# Fitting a nanobody to a DUF7674 protein

The starting design is a 121-residue nanobody that rests all three CDR loops against a largely helical surface of a DUF7674 domain-containing protein from Enterobacterales. All structures here are modeled, and every effect on binding is predicted rather than measured.

Target sequence: MTIDYSIDELKERFPTFEETYDGEDEPYLIYGAFGSYALDIINIFMLDEVAPQNYFYSNLREGGLNKDTIRTEAVKIFNYIDELFLKKNSDLQDILNTCLFEALMGNDYSYNLARKYFSKDTYNHYLAVTKRVI

Starting nanobody: QVQLVESGGGVVQPGRSLRLSCAASGFTSSIVPLGWYRQAPGKQRELVARIISLVDRKNYADSVKGRFTISRDNSKNTMYLQMNSLKPEDTAVYYCAAITRDPSRRMSMYWGQGTQVTVSS

Folding the sequences together gives this model.
């Protein structure tokens, strides 16, 4: 249950993210980049409905993601975040708060995914940290 | 924007104490990892202590646990590292660091200039 185990798991479960990440394995840097990745994935689906010329979408398609797999990737990200939170490790919770929940705040689609795929405890924590009243 | 300025390094005998200060400002997030890192000659830079702003949660490297204390004074925007019972192995350049999002919203690491701590008999 060390932070090193979590970083190894992140890279294994998200090979598309791992291919694009060229930074250090400092936990707040790699998970911060993962938060940005998660937000990009979510935004691609929103923009496809109203703005098809998405530069991030082109780059992710070259990395092997398409419209169907990007939706699956978003769900996989939220399930992974839930799994990390449910470990109830305070160091992981600090990483989640700083790197992931803060990155996703203010995006209505991320709250919809959180409502559907987070456990009750994770969802309530996400609302509290982002000060969202729903 | 992010500004980190260390002070308080010096030369001391084993068993003595030093207090390092870091004036830290310019953050866009209320939850910011602030920390002290050190790099001894010929070694990799290592985390010594970290404090998560606002929640006041502290983490220490095993080698300094019980001897070093990280703290923050919000009224002065200053982070401290109290180093007690210093040993020759604590000799290093100590860096104040922060991890936060830059204006392009990417998570970045910001460093101070470093301050030398030398523990010698």

Numbering runs sequentially along each chain, and residues belong to the binder unless marked as the target's.

Pro33, Arg50, Ile52 and Ile99 gather around target Tyr28, while Met107 and Met109 cover target Leu29. Polar contacts surround this patch. Arg50 forms a salt bridge with target Glu26 and Arg57 with target Asp94, and Ser29, Asn59 and Arg101 add hydrogen bonds. This is the first working design, and edits carry forward only when they improve on it.

## Ile52 to Val, Met107 to Phe

Ile52 in CDR2 lies against target Tyr28 and Asp94, and Met107 in CDR3 against target Leu29, Gly32 and Cys99. Prediction places the edited pair far below the working design. No reliable pose emerges, so the shorter side chain and the rigid ring cannot be judged separately.

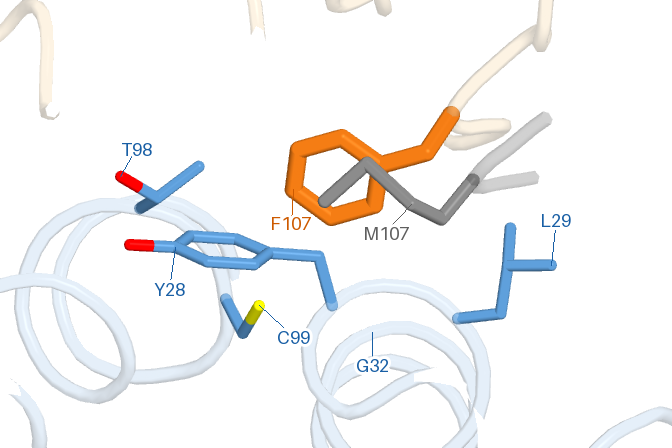
Met107 to Phe is overlaid on the earlier pose near target Leu29, Gly32 and Cys99, with the old side chain gray, the new orange and the target blue. Each close-up shows one of several predicted models, with close polar atoms joined by dashes; the text follows the consensus of the predictions, so the two can differ.

## Ile31 to Val, Arg101 to Lys, Arg106 to Asn, Met107 to Phe

Ile31 in CDR1 grazes target Thr98 and Glu102. In CDR3, Arg101 hydrogen-bonds to target Ser36 and the Cys99 backbone, Arg106 has no lasting contact, and Met107 covers target Gly32. These edits leave a much weaker predicted binder. Its placement is too uncertain to reveal why.

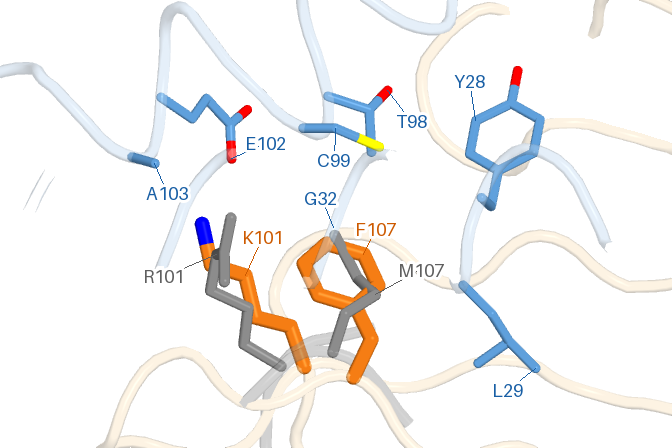
Met107 to Phe and Arg101 to Lys appear near target Gly32, Cys99 and Glu102.

## Ser29 to Gly, Arg57 to Ser, Asn59 to Tyr, Arg101 to Phe

The original residues make polar contacts with target Glu102, Asp94, Asp91 and Ser36, respectively. The modeled hold becomes far looser, with no dependable pose. Removing two arginines plausibly suits this acidic surface poorly.

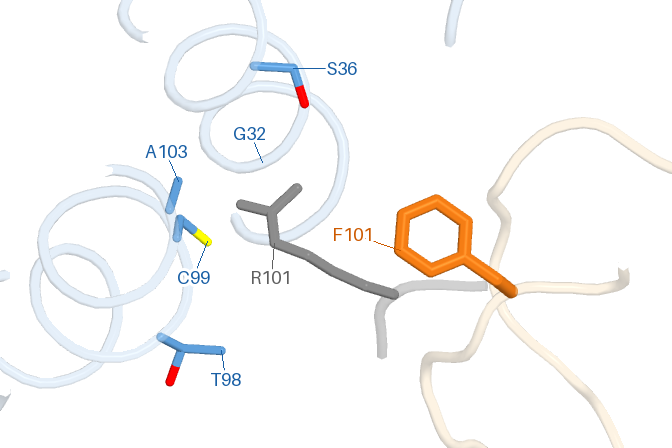
Arg101 to Phe is overlaid on the earlier pose near target Ser36 and Cys99.

## Ser29 to His, Arg57 to Phe, Asn59 to Ser, Ile99 to Leu

Ser29, Arg57 and Asn59 engage target Glu102, Asp94 and Asp91, while Ile99 in CDR3 meets target Tyr28. Together the edits sharply reduce predicted binding. The new contacts are uncertain, but phenylalanine cannot replace a salt bridge, which may contribute.

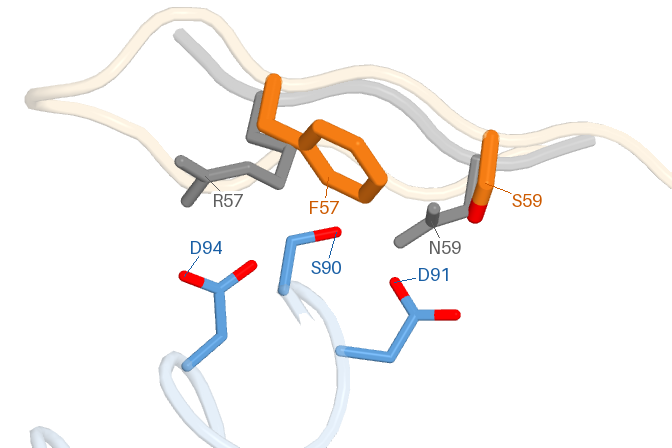
Arg57 to Phe and Asn59 to Ser are overlaid on the earlier pose near target Ser90, Asp91 and Asp94.

## Pro33 to Val, Arg101 to Lys, Pro103 to Ala, Met107 to Phe

Pro33 in CDR1 touches target Tyr28 and Thr98, whereas Pro103 in CDR3 has no regular partner. Arg101 bonds to target Ser36 and Cys99, and Met107 spans target Leu29, Gly32 and Cys99. Grafting on these edits greatly improves the predicted grip, and all four enter the working design.

Val33 keeps target Tyr28, Lys101 forms a salt bridge with target Glu102, and Phe107 covers target Gly32 and Cys99, where glycine leaves room for a ring. Framework Tyr37 now reaches target Glu26, and Arg105 target Ala103. The lysine and phenylalanine fared badly in an earlier combination, so replacing the prolines may help the loops accommodate them, though no edit is isolated.

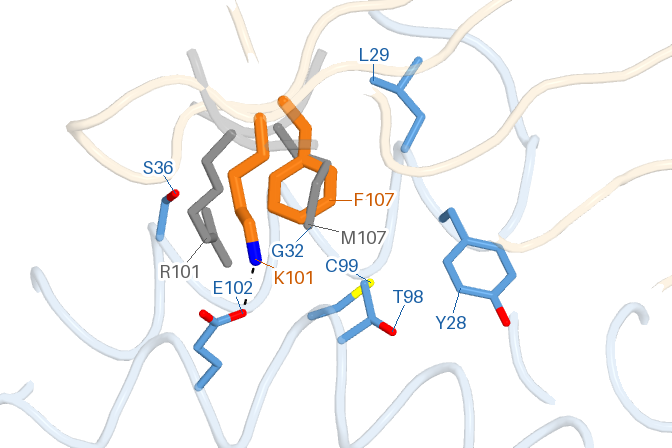
Met107 to Phe and Arg101 to Lys appear with target Gly32, Ser36, Cys99 and Glu102.

## Ser30 to Arg, Met109 to Gln

Ser30 in CDR1 has no stable contact, while Met109 in CDR3 lies across target Glu24, Glu26 and Leu29. The computed result falls far below the working design. Arg30 pairs with target Glu102 and Arg45 with target Glu24, but Gln109 retains only target Leu29. The new salt bridges may not repay the lost packing.

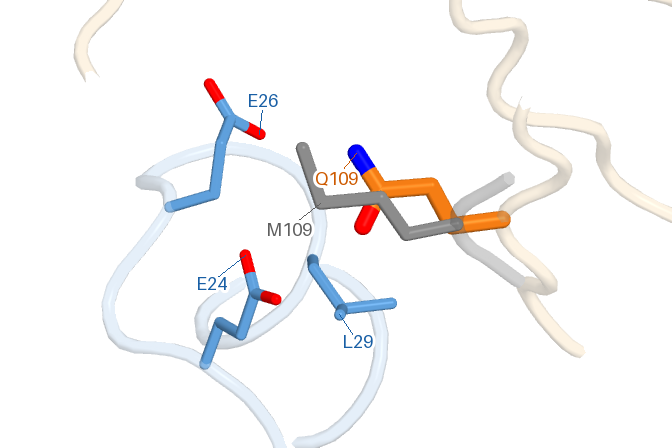
Met109 to Gln appears beside target Glu24, Glu26 and Leu29.

## Ser30 to Arg, Ile52 to Val

Ser30 is unengaged, and Ile52 rests on target Tyr28. The pair yields a much weaker binder in prediction. Val52 still meets that ring and Arg30 again pairs with target Glu102, but Arg105 loses target Ala103. Arg30 may compete for a glutamate that already serves Lys101 and Arg105.

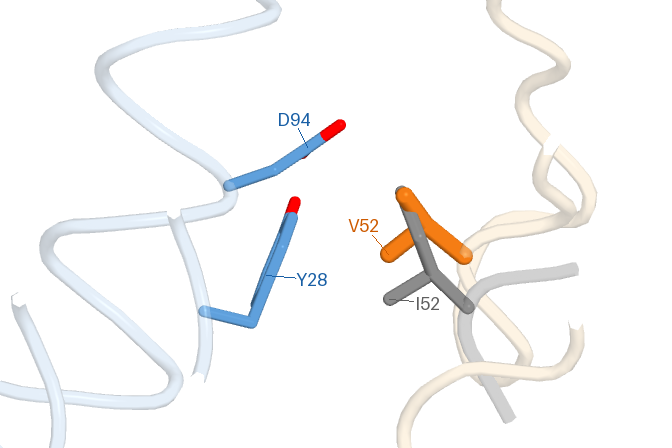
Ile52 to Val appears beside target Tyr28 and Asp94.

## Leu54 to His, Phe107 to Asn

Leu54 in CDR2 brushes target Thr98, and Phe107 covers target Gly32 and Cys99. The edits leave the expected hold much looser. His54 finds no lasting partner, and Lys101 loses its salt bridge. Asn107 touches target Gly32 and bonds to the target Tyr28 backbone, but a small amide probably substitutes poorly for a broad nonpolar face.

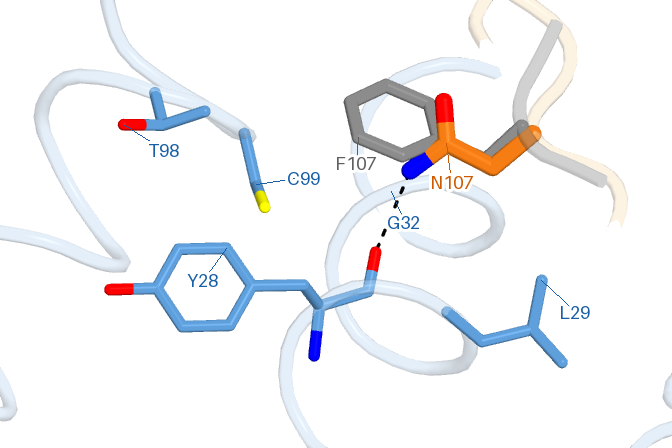
Phe107 to Asn appears with target Tyr28, Gly32 and Cys99.

## Ile52 to Val, Arg106 to Asn

Ile52 contacts target Tyr28, while Arg106 has no consistent partner. These edits reduce modeled binding. Val52 only skims target Tyr28, Asp94 and Thr98, Asn106 stays unengaged, and Tyr37 loses its packing against target Glu26. Either the missing methyl group or the lost positive charge could contribute.

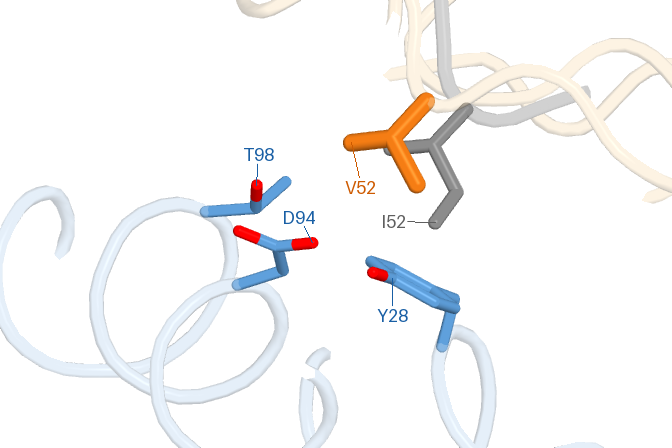
Ile52 to Val appears with target Tyr28, Asp94 and Thr98.

## Arg57 to His, Lys101 to Tyr, Arg105 to Asn, Ser108 to Phe

Arg57 pairs with target Asp94, Lys101 and Arg105 pair with target Glu102, and Ser108 grazes target Leu29. Introducing the edits greatly loosens the predicted grip. No convincing pose remains, plausibly because these acids lose their positive partners.

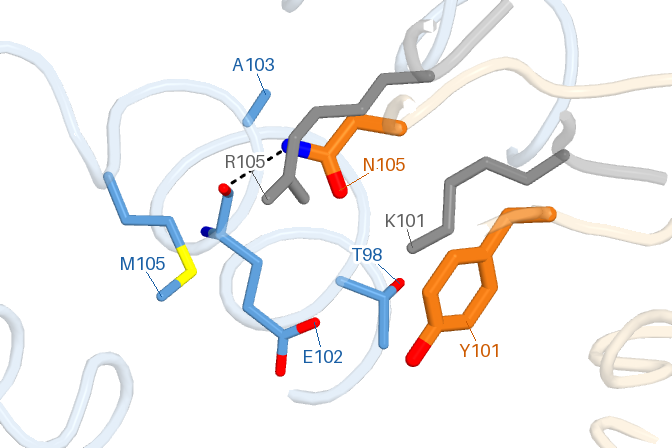
Arg105 to Asn and Lys101 to Tyr appear near target Thr98, Glu102 and Ala103.

## Val32 to Ile, Ile52 to Val, Arg105 to Phe, Met109 to Leu

Val32 in CDR1 lightly touches target Tyr28 and Thr98, and Ile52 presses against the same tyrosine. Arg105 engages target Glu102 and Ala103, and Met109 target Glu24, Glu26 and Leu29. The combination decreases predicted affinity.

Ile32 and Val52 preserve their contacts, but Leu109 loses target Glu26. Phe105 lies along target Cys99, Glu102 and Ala103, and its backbone bonds to target Ser36. That packing may only partly offset the missing salt bridge.

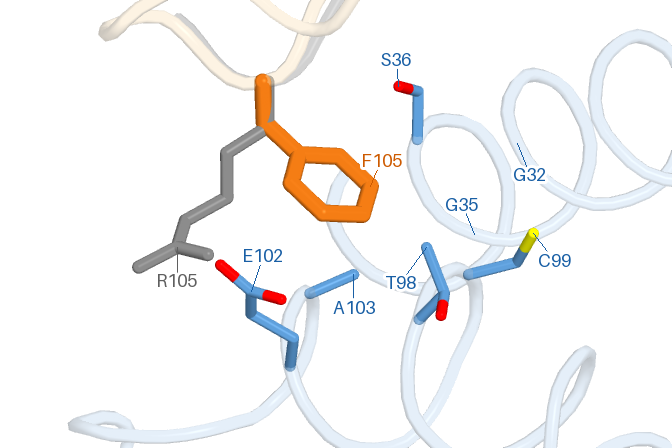
Arg105 to Phe appears with target Ser36, Cys99, Glu102 and Ala103.

## Val33 to Phe, Phe107 to Met

Val33 sits against target Tyr28, and Phe107 against target Gly32 and Cys99. Modeling places this design far below the working design, without a trustworthy pose. Methionine was accommodated at the start, so crowding by Phe33 is a plausible but unisolated cause.

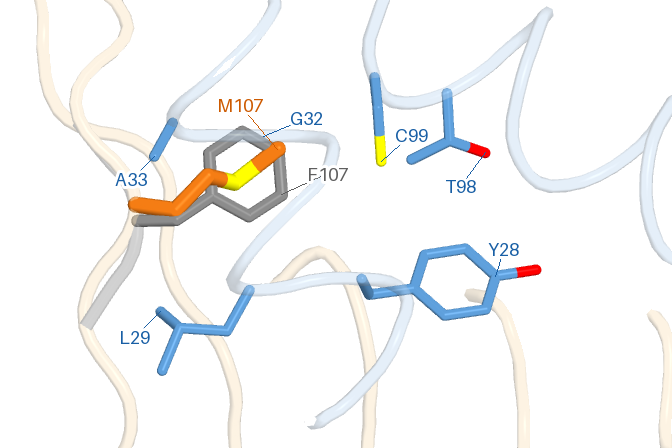
Phe107 to Met appears near target Leu29, Gly32 and Cys99.

## Ile52 to Val, Ser104 to Gly, Arg105 to Gly, Ser108 to Glu

Ile52 meets target Tyr28. In CDR3, Ser104 is unengaged, Arg105 holds target Glu102 and Ala103, and Ser108 brushes target Leu29. The result is a weaker predicted binder. Gly105 merely grazes target Ser36, while contacts at the other edited positions are unchanged, suggesting that the arginine is missed.

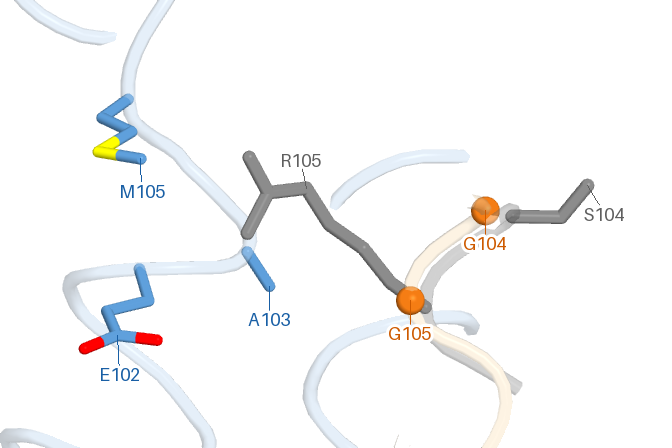
Arg105 to Gly and Ser104 to Gly appear near target Glu102, Ala103 and Met105.

## Arg105 to Leu, Arg106 to Met

Of these neighboring arginines, only Arg105 steadily engages the target, at its Glu102 and Ala103. Replacing both leaves the computed hold looser. Leu105 keeps target Ala103 and bonds through its backbone to target Ser36, which Met106 grazes. Again, nonpolar contact seems an incomplete substitute for charge pairing.

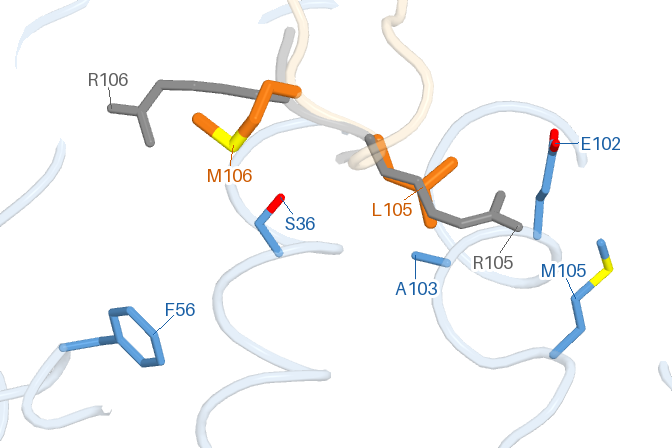
Arg105 to Leu and Arg106 to Met appear with target Ser36, Glu102 and Ala103.

## Val55 to Met, Ile99 to Asn

Val55 in CDR2 skims target Asp94, while Ile99 nestles among target Glu26, Tyr28 and Leu29. The edits strongly reduce predicted binding and leave the pose unresolved. Burying a polar amide in the central patch is a likely cost, although the longer Met55 may also matter.

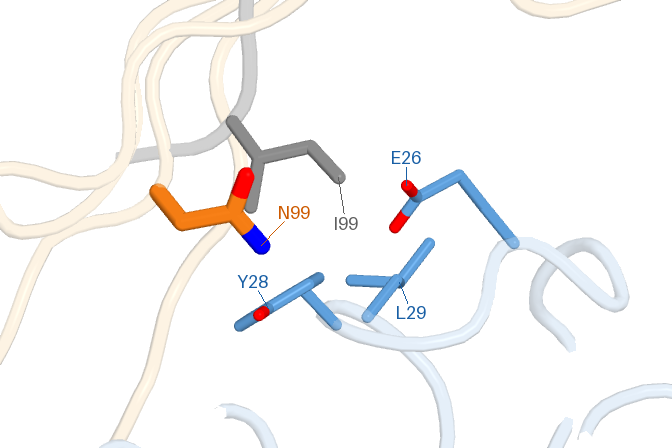
Ile99 to Asn appears with target Glu26, Tyr28 and Leu29.

## Val33 to Tyr, Arg50 to Phe, Arg105 to Lys, Phe107 to Leu

Val33 and CDR2's Arg50 flank target Tyr28. Arg50 also pairs with target Glu26, Arg105 pairs with target Glu102, and Phe107 covers target Gly32 and Cys99. Adding these edits greatly loosens the modeled grip, and no clear pose forms. The new rings may crowd target Tyr28, and Phe50 cannot supply a salt bridge.

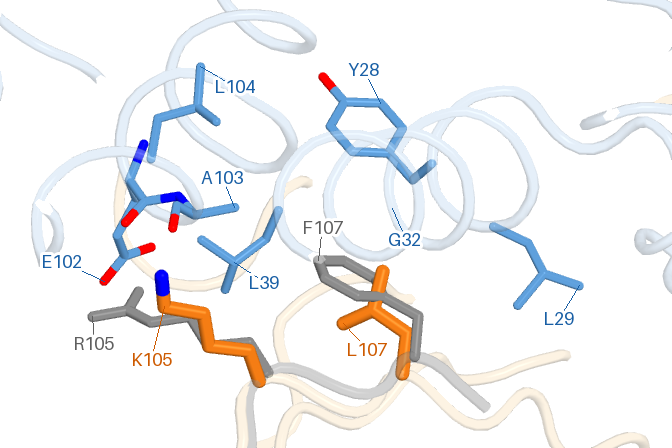
Phe107 to Leu and Arg105 to Lys are overlaid on the earlier pose near target Gly32, Glu102 and Ala103.

## Ser53 to Ile, Ser104 to Gly

Neither Ser53 in CDR2 nor Ser104 in CDR3 consistently touches the target. The pair increases predicted affinity, and both edits are kept. Neither new residue gains a lasting contact, and Phe107 loses target Cys99, so these contacts do not explain the gain. An effect on loop shape is possible.

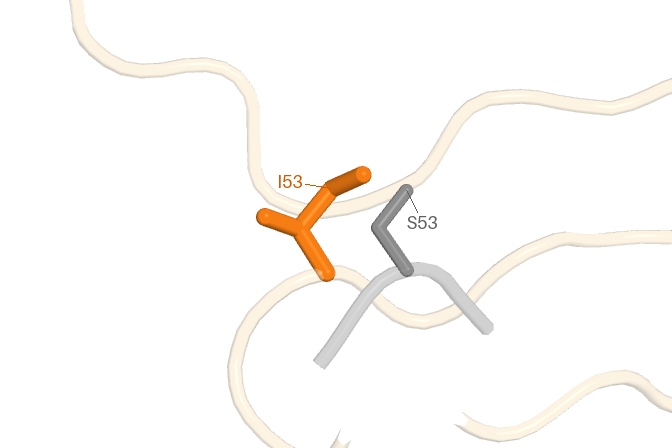
Ser53 to Ile appears with no target residue near enough to draw.

## What this target wants from a binder

The best design overall carries Pro33 to Val, Ser53 to Ile, Arg101 to Lys, Pro103 to Ala, Ser104 to Gly and Met107 to Phe. It is predicted to bind far better than the start, with a confidently modeled interface.

Final nanobody: QVQLVESGGGVVQPGRSLRLSCAASGFTSSIVVLGWYRQAPGKQRELVARIIILVDRKNYADSVKGRFTISRDNSKNTMYLQMNSLKPEDTAVYYCAAITKDAGRRFSMYWGQGTQVTVSS

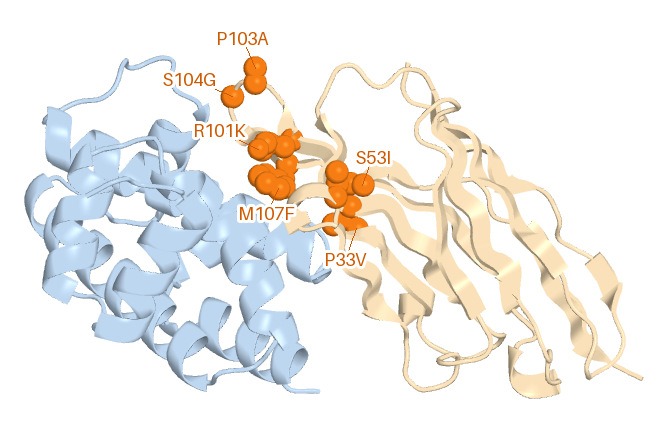
The final complex shows the target in pale blue and the binder in pale orange, with side chains that differ from the start as orange spheres.

The predictions favor a closely fitted nonpolar center. Branched aliphatic side chains at Val33, Ile52 and Ile99 surround target Tyr28, aromatic Phe107 covers target Gly32, and flexible Met109 spans target Glu26 and Leu29. Leu54 and Val55 extend the packing to target Thr98 and Asp94.

Around that center, they favor positive partners for the target's acids: Arg50 for target Glu26, Arg57 for target Asp94, and Lys101 with Arg105 for target Glu102. Arg105 also hydrogen-bonds to target Gly32, Ser36 and Cys99, while framework Tyr37 and Trp111 bond to target Glu26 and Glu24.

They disfavor designs that remove those charges, put large rings at binder position 33, shorten Ile52, place polar amides at 99, 107 or 109, or add arginine at 30. Because every edit is tested alongside others, these preferences are firmer for combinations than for any single residue.